# Fitting a minibinder to the Legionella protein Lfee_2468

A tyrosine, with a broad aromatic ring for other side chains to rest against, marks the binding site on UPF0125 protein Lfee_2468 from Legionella. The target sequence may represent one domain of that protein, and its partner here is an 85-residue minibinder.

Target sequence: MVNVEIVYIAADQATIQLKLALQAGATVADALKESGIFETHPEVQTLPIGIFTKRVAMDTVLKPGDRLEIYRHLTLDPKEKRRQRAKAKD

Starting binder: GRRYTFSTPPPTSEEVRYRFVLADDLTVMVGFYDLVARIEIERDGRIVGLLSTKEKDFEFESNGVTLTAEADKDGNIFFTVDVDD

In silico complex, binder last:
């Protein structure tokens, strides 16, 4: 068994932390599917995944103790982006 | 509240990770991949912040922690972490 963890912090700052026991040879994709996180938080399907900040692929084979981190993009609203652009031109 | 500061050199296309142990109960890891920063903030053994960004000047708040980043003219990025008590 390969014990892994999935961590995601949603927009409302709710922390989703899931612990899974998977078969040897299981991949990132396998962990995400087994966790049910796509059903509870469908927005994560388009978000980047890391293991201790390192970029990983869906076919990356998991090791015991791996922590899958699902990252939200930092996105400024349109008004804030215009202010920051104007400030940078000064 | 508690305030901590740290910095990274200008990011490049080279993959690099930095680990900053700011206090016994506070660690920040910053990884750069294709100029994209992936940042995790851990407090008391729990992940309290996770973000991905290409921005070098920003403010991010999550679970009682505020992370501020500001780049200087040479591209060094200065981070400030404010922690609620």
């Amino acid at each position: 068994m390969v014990n892994v963890e999935i961590v995601y912090i949603a927009a409302d700052q709710a922390t989703i932390q899931l612990k899974l026991a998977l078969q040897a040879g299981a991949t990132v994709a396998d962990a995400l599917k087994e966790s049910g996180i796509f059903e509870t938080h469908p927005e994560v399907q388009t978000l980047p995944i890391g293991i201790f900040t390192k970029r990983v692929a869906m076919d990356t084979v998991l090791k015991p103790g791996d922590r899958l981190e699902i990252y939200r993009h930092l996105t400024l609203d349109p008004k804030e982006k215009r202010r920051q652009r104007a400030k940078a031109k000064d | 509240g508690r305030r901590y500061t740290f910095s990274t050199p200008p990011p490049t296309s080279e993959e690099v990770r930095y680990r900053f142990v700011l206090a016994d109960d506070l660690t920040v890891m910053v990884g750069f991949y294709d100029l994209v920063a992936r940042i995790e903030i851990e407090r008391d053994g729990r992940i309290v912040g996770l973000l991905s960004t290409k921005e070098k000047d920003f403010e991010f708040e999550s679970n009682g922690v505020t992370l501020t980043a500001e780049a200087d003219k040479d591209g060094n990025i200065f981070f400030t972490v404010d922690v609620d008590d």

In the starting model, strand 5 of the binder lays L50 against this tyrosine, target Y71, while binder S52 forms backbone hydrogen bonds with target R72 and L74. Binder strand 4 meets a more polar surface that includes target R55, R67 and E69.

Each step edits the best design so far and is compared with it. All structures, and all gains, losses and ties, are computational estimates rather than measurements.

## Step 1: I47V and E55M

Binder I47, on strand 5, rests against target V7 and R67, while E55, in a binder loop, has no lasting contact. With valine and methionine in their places, predicted affinity increases greatly, and both edits are carried forward.

V47 keeps the same partners, and M55 reaches target L74 and L76. Elsewhere, binder E15 gains a salt bridge to target K54 as binder D34 loses one to target R55. A better fit for the smaller valine or added nonpolar contact from methionine could be responsible, but this step cannot separate them.

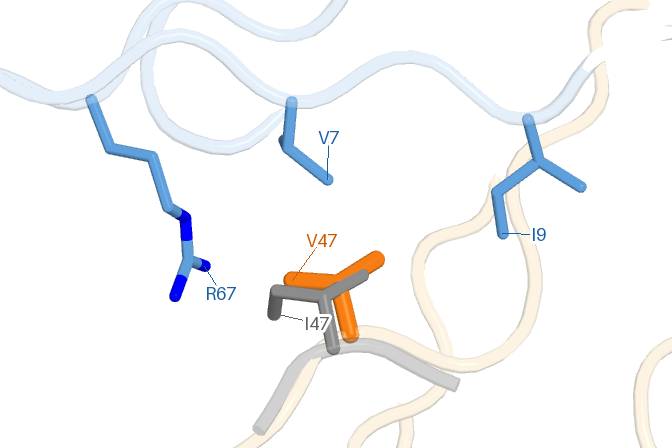
I47V is shown with target V7, I9 and R67, with the old side chain gray, the new one orange and target residues blue. Here and below, any dashes link polar atoms that lie close in one sampled model; the discussion ignores those that don't recur across predictions.

## Step 2: M29F and E40S

On binder strand 3, M29 touches target F52 and T53. On strand 4, E40 forms a salt bridge with target R67 but lies near the like charge of target E69. Substituting phenylalanine and serine is predicted to be harmless but no improvement, so neither is kept.

S40 hydrogen-bonds to target R67 and E69, whereas F29 only grazes the target. Relief of charge repulsion may offset lost packing, or both edits may matter little.

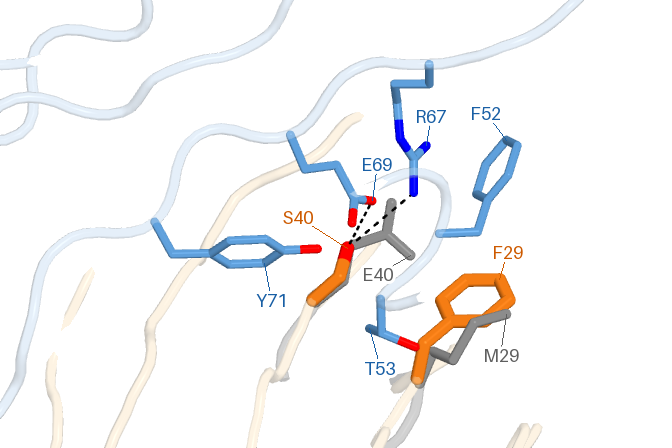
E40S and M29F appear beside target F52, T53, R67 and E69.

## Step 3: L50M

Methionine replaces binder L50, which sits against target V7, E69 and Y71. Predicted binding is much weaker, and leucine stays.

M50 retains those neighbors and adds target Y8, while binder M55 loses target L76. These contacts do not explain so large a drop. Possibly the site suits leucine's branched shape better than a longer, more flexible chain.

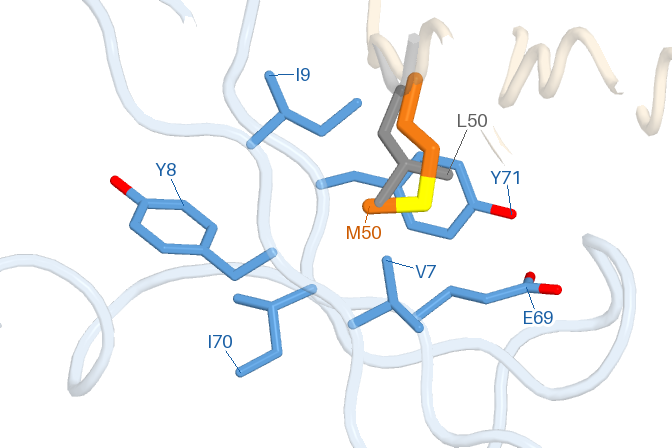
L50M is shown among target V7, Y8, E69 and Y71.

## Step 4: L50F

The same binder leucine, lying across target V7, E69 and Y71, now becomes phenylalanine. The variant underperforms badly in silico and is set aside.

It cannot be placed reliably on the target, so no new contacts can be assigned. A rigid ring may be too bulky here, in keeping with a site that selects for shape as well as hydrophobicity.

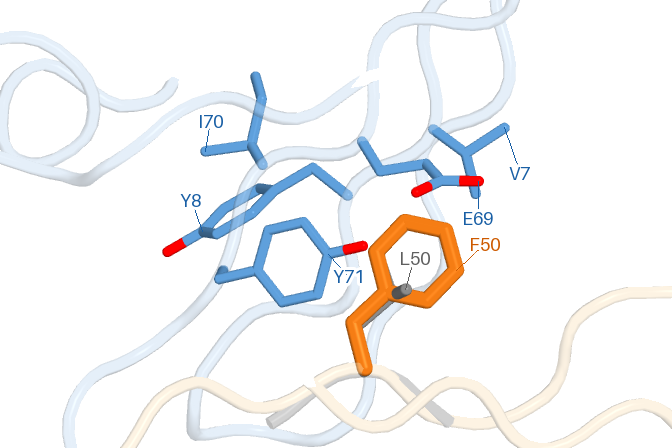
L50F is drawn with target V7, E69 and Y71.

## Step 5: R38P, E40K and S62A

Binder R38, on strand 4, lies against target T53, R55 and Y71 and hydrogen-bonds to that threonine's backbone. Binder E40 pairs with target R67, and S62, on strand 6, brushes target I9 and Q13. Changing them to proline, lysine and alanine is predicted to be very harmful, and none is retained.

K40 forms a salt bridge with target E69 and A62 meets target Q13, but P38 keeps only target Y71. Proline lacks a backbone NH and often disrupts strands, which makes it a plausible, unproven cause.

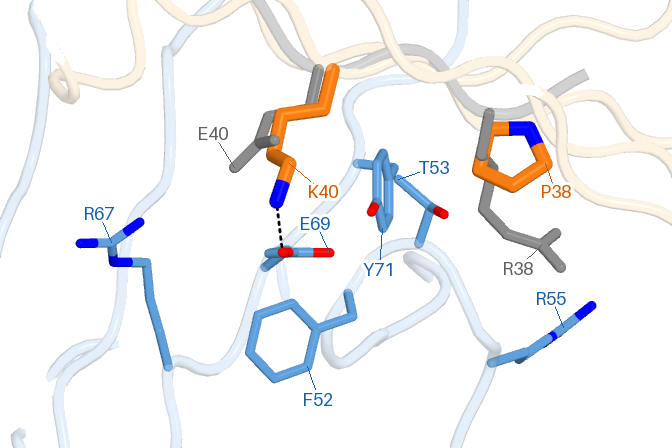
E40K and R38P are shown with target T53, R55, R67, E69 and Y71.

## Step 6: R38L

Binder R38, with its contacts to target T53, R55 and Y71, is now edited alone, to leucine. Predicted binding is much stronger, and this becomes the best design so far.

L38 nestles against target P48, R55 and Y71, and the hydrogen bond to the target T53 backbone is gone. Leucine probably helps by removing a positive charge beside target R55 while offering a compact nonpolar shape to the tyrosine ring.

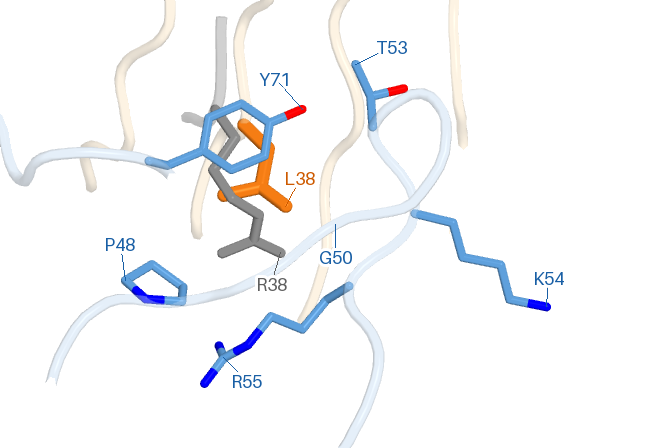
R38L appears among target P48, T53, R55 and Y71.

## Step 7: R17Y

On binder strand 2, R17 hydrogen-bonds to the backbone of target F52 and leans on target K54. With tyrosine there, predicted affinity is essentially unchanged, and arginine remains.

Y17 lies against target T53 and K54 without the hydrogen bond. The new packing may compensate, or the bond may be worth little.

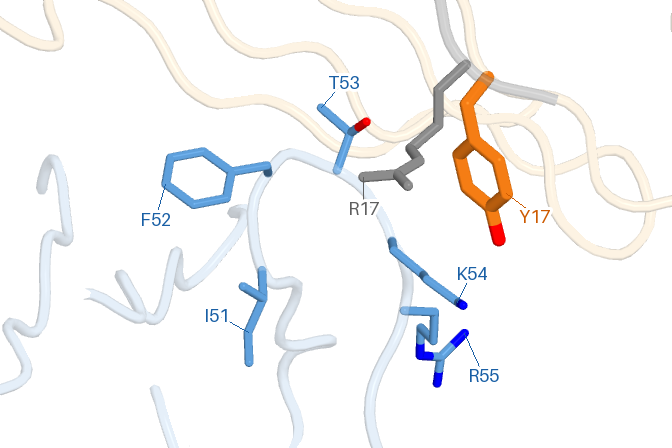
R17Y is shown beside target F52, T53 and K54.

## Step 8: V30T, V47D and L50W

Binder V30, on strand 3, scarcely reaches target T53. Binder V47 covers target V7 and R67, and L50 contacts target V7, I9, E69 and Y71. When they become threonine, aspartate and tryptophan, predicted affinity decreases sharply, and the edits are dropped.

No dependable arrangement of the complex emerges. Tryptophan may overfill the space that also disfavors phenylalanine, and aspartate would put a charge against a nonpolar valine, but the blame cannot be divided.

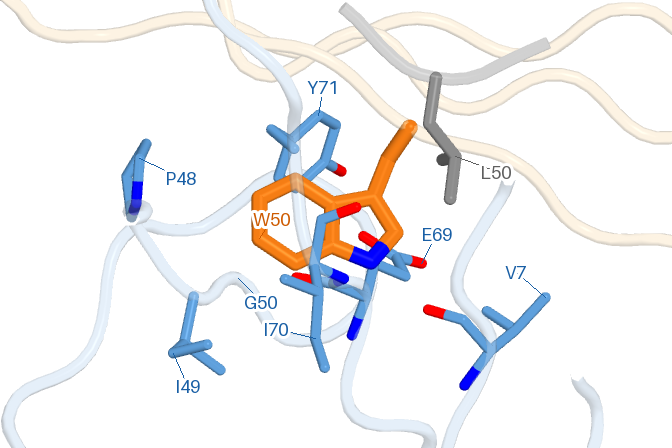
L50W, with the variant laid onto the earlier design's pose, is shown with target V7, E69 and Y71.

## Step 9: V48S and S62H

Binder V48, on strand 5, and S62 both skim target I9, and S62 also skims target Q13. Serine and histidine at these positions are together predicted to be harmful and are not adopted.

S48 stays marginal, while H62 contacts target I9 and hydrogen-bonds to target Q13 and T15. However, binder M29, L50 and T53 lose their respective contacts with target F52, I9 and L74. The new polar bonds may not repay that lost packing.

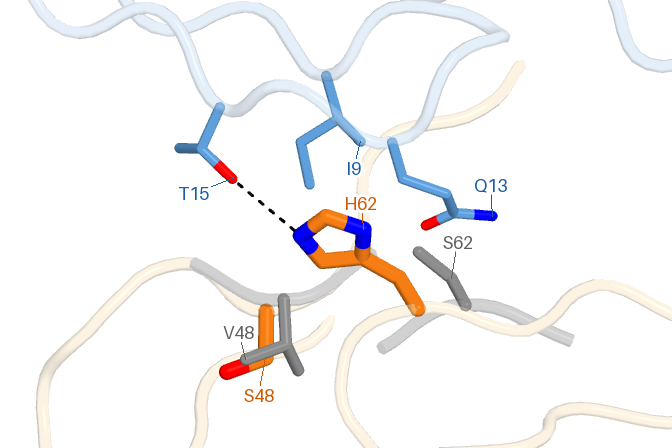
S62H and V48S are drawn with target I9, Q13 and T15.

## Step 10: Y33V and L38I

Binder Y33, on strand 3, touches target R55, and binder L38 touches target P48, R55 and Y71. The variant with valine and isoleucine underperforms in silico by a wide margin and is discarded.

V33 still meets target R55, and I38 trades target P48 for target T53. Such modest changes hardly account for the result. Isoleucine branches closer to the backbone than leucine and may fit less well, though losing the binder's tyrosine ring could also matter.

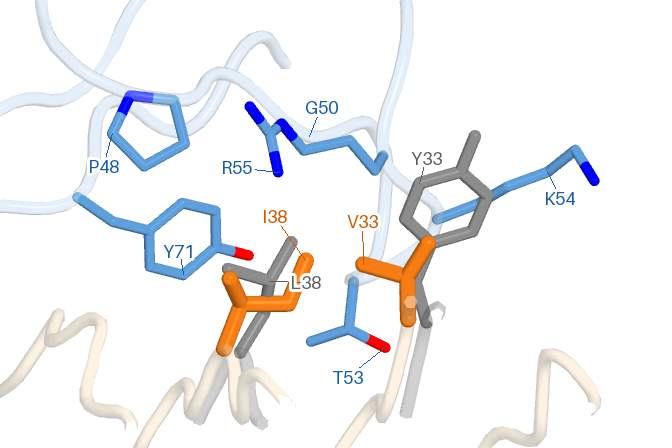
L38I and Y33V appear with target P48, T53, R55 and Y71.

## Step 11: E15R, L51R and S62F

Binder loop residue E15 lightly touches target K54, L51 on strand 5 rests on target L74, and S62 grazes target I9 and Q13. With two arginines and a phenylalanine substituted, predicted binding is far weaker, so the best design so far stands.

R15 hydrogen-bonds to the backbone of target R55, and F62 makes little contact. R51 leaves target L74 for the like-charged target R72. Adding positive charge near basic target loops while giving up a leucine pairing is a likely cost, although no edit is tested alone.

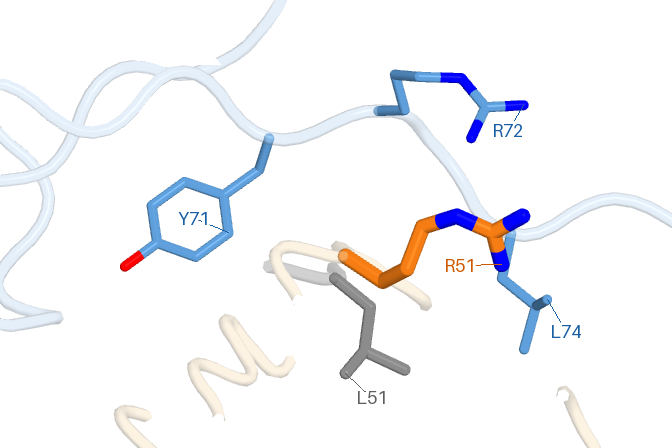
L51R is shown beside target Y71, R72 and L74.

## Step 12: E40Y

Tyrosine replaces binder E40, which is attracted to target R67 and repelled by target E69. Predicted affinity decreases, and the edit is not kept.

Y40 hydrogen-bonds to target R67 and lies against target E69. Both the salt bridge and the repulsion disappear, and a large ring may be a poor substitute because it screens these charged groups from water.

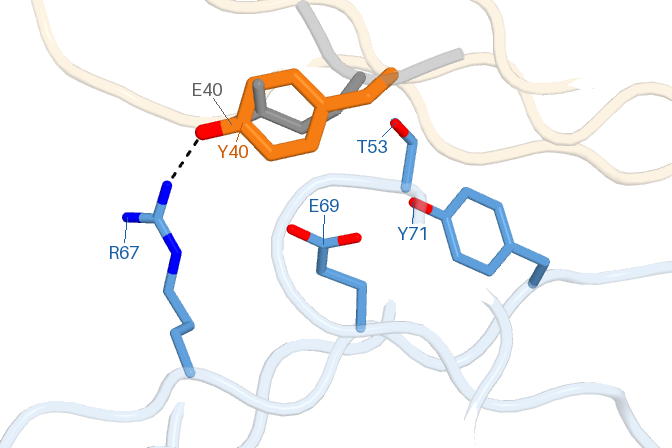
E40Y is drawn with target T53, R67, E69 and Y71.

## Step 13: M55E

Binder M55, which at this point touches target L74, reverts to the starting glutamate. The edit is predicted to be harmless, with no clear gain, and methionine is retained.

E55 also contacts target L74, so methionine seems dispensable. This points to I47V as the likelier source of the gain in step 1, with the caution that the binder has since acquired L38.

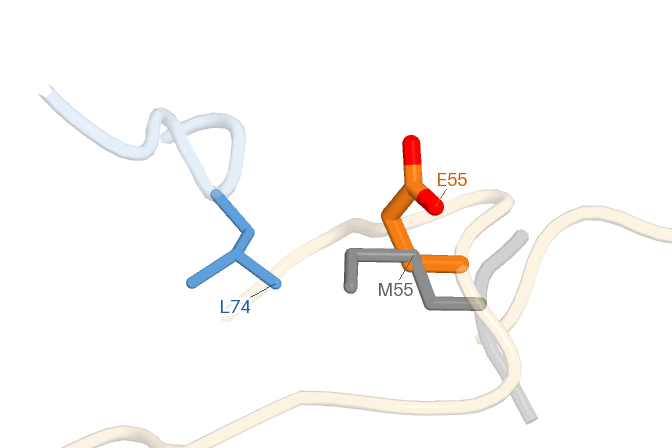
M55E appears next to target L74.

## Step 14: L38F and N63W

Binder L38 sits against target P48, R55 and Y71, and binder loop residue N63 hydrogen-bonds with target Q13. Enlarging them to phenylalanine and tryptophan is predicted to be strongly harmful, and both edits are left behind.

F38 has the same partners as leucine, and W63 keeps the bonds to target Q13 and adds one to target T15. Binder L50 loses target I9, but the contacts offer no clear explanation. Crowding by either ring is possible.

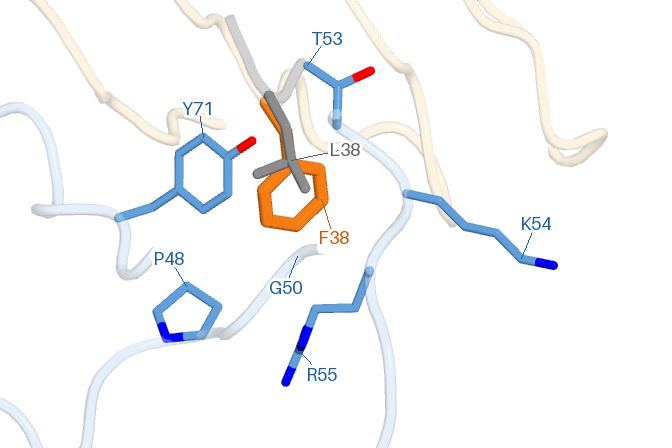
L38F is shown among target P48, R55 and Y71.

## Step 15: V30I, Y33E and E40S

Binder V30 is at the fringe of target T53, Y33 leans on target R55, and E40 pairs with target R67 close to target E69. With isoleucine, glutamate and serine, the variant outperforms the best design so far in silico, and all three edits are carried forward.

None of the new side chains makes more than glancing contact. Elsewhere, binder E15 regains its salt bridge to target K54 and binder L38 meets target T53, although binder R17 loses its bond to target F52. Serine may relieve repulsion from target E69, and glutamate may complement the basic target loop. Because E40S brings no net gain alongside M29F in step 2, it cannot simply be given the credit.

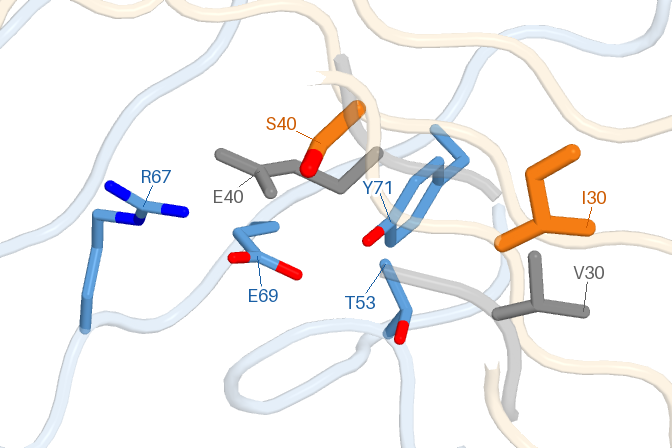
E40S and V30I are drawn with target T53, R67, E69 and Y71.

## Step 16: L38W

Binder L38, now against target T53, R55 and Y71, is changed to tryptophan. A large decrease in predicted affinity follows, and leucine is kept.

W38 touches all these residues and target P48 as well, and new hydrogen bonds form between binder strand 5 and target H73 and L74. Added contacts need not mean a better fit. The ring probably strains a space suited to leucine, a reading consistent with step 14.

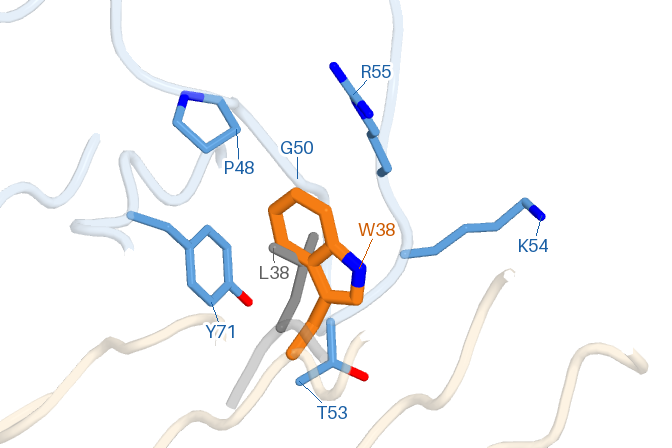
W38, from the edit L38W, is shown with target P48, T53, R55 and Y71.

## Step 17: M29A

Binder M29, which rests on target F52, is trimmed to alanine. Predicted binding is about as strong as before, and methionine stays.

A29 loses that contact and only brushes target T53. Together with step 2, this suggests that packing at binder position 29 contributes little.

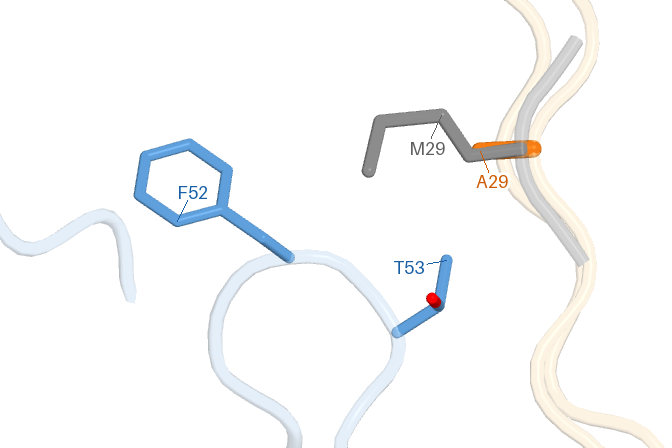
M29A appears beside target F52 and T53.

## Step 18: G31L, T53A and E61T

Binder G31, on strand 3, hardly reaches target T53. The binder's own T53, on strand 5, contacts target L74, and E61, on strand 6, hydrogen-bonds to target Q13 through both backbone and side chain. With leucine, alanine and threonine, predicted binding is weaker, and the edits are not taken up.

L31 reaches target R55, but A53 largely withdraws from target L74, and T61 keeps only the backbone bond. Binder E33 gains a salt bridge to target R55 as binder E15 loses its own to target K54. Several small losses may together outweigh the gains.

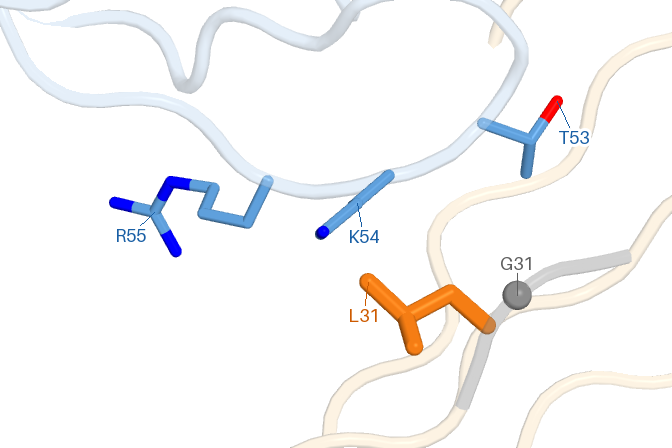
G31L is shown with target T53, K54 and R55.

## What this target wants from a binder

The best design overall comes from step 15. It carries V30I, Y33E, R38L, E40S, I47V and E55M, and its predicted binding is much stronger than that of the start.

Final binder: GRRYTFSTPPPTSEEVRYRFVLADDLTVMIGFEDLVALISIERDGRVVGLLSTKMKDFEFESNGVTLTAEADKDGNIFFTVDVDD

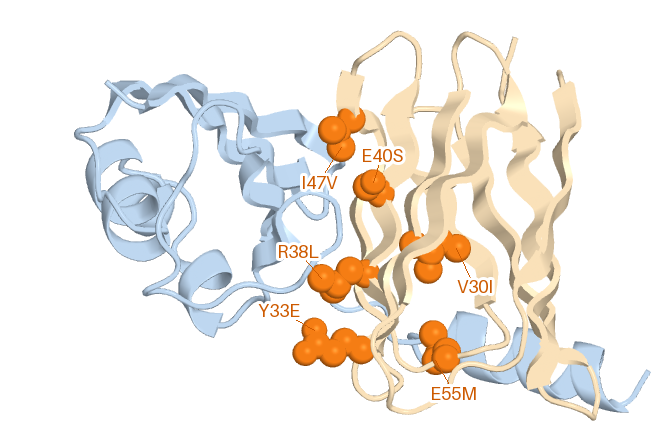
The whole final complex is shown with the target pale blue, the binder pale orange and side chains that differ from the start as orange spheres.

The predictions favor compact aliphatic side chains at the center: leucine at binder positions 38 and 50, both against target Y71, and probably valine at 47, against target V7 and R67. Around them, the model retains backbone hydrogen bonds from binder S52 to target R72 and L74, and from binder E61 and N63 to target Q13. Binder L51, T53 and F58 gather around target L74.

Toward the edges, the favored design pairs binder E15 with target K54 and binder E42 with target R67, and has a small polar residue at 40. Binder positions 17, 29 and 55 appear tolerant of the substitutions tried.

The predictions argue against arginine or tryptophan at binder position 38, methionine or an aromatic ring at 50, and tyrosine at 40. With less certainty, since these edits come in groups, they also disfavor proline, isoleucine or phenylalanine at 38, aspartate at 47, and added positive charge near target K54, R55 and R72. Above all, they favor a close match of shape at the center over larger side chains that touch more of the target.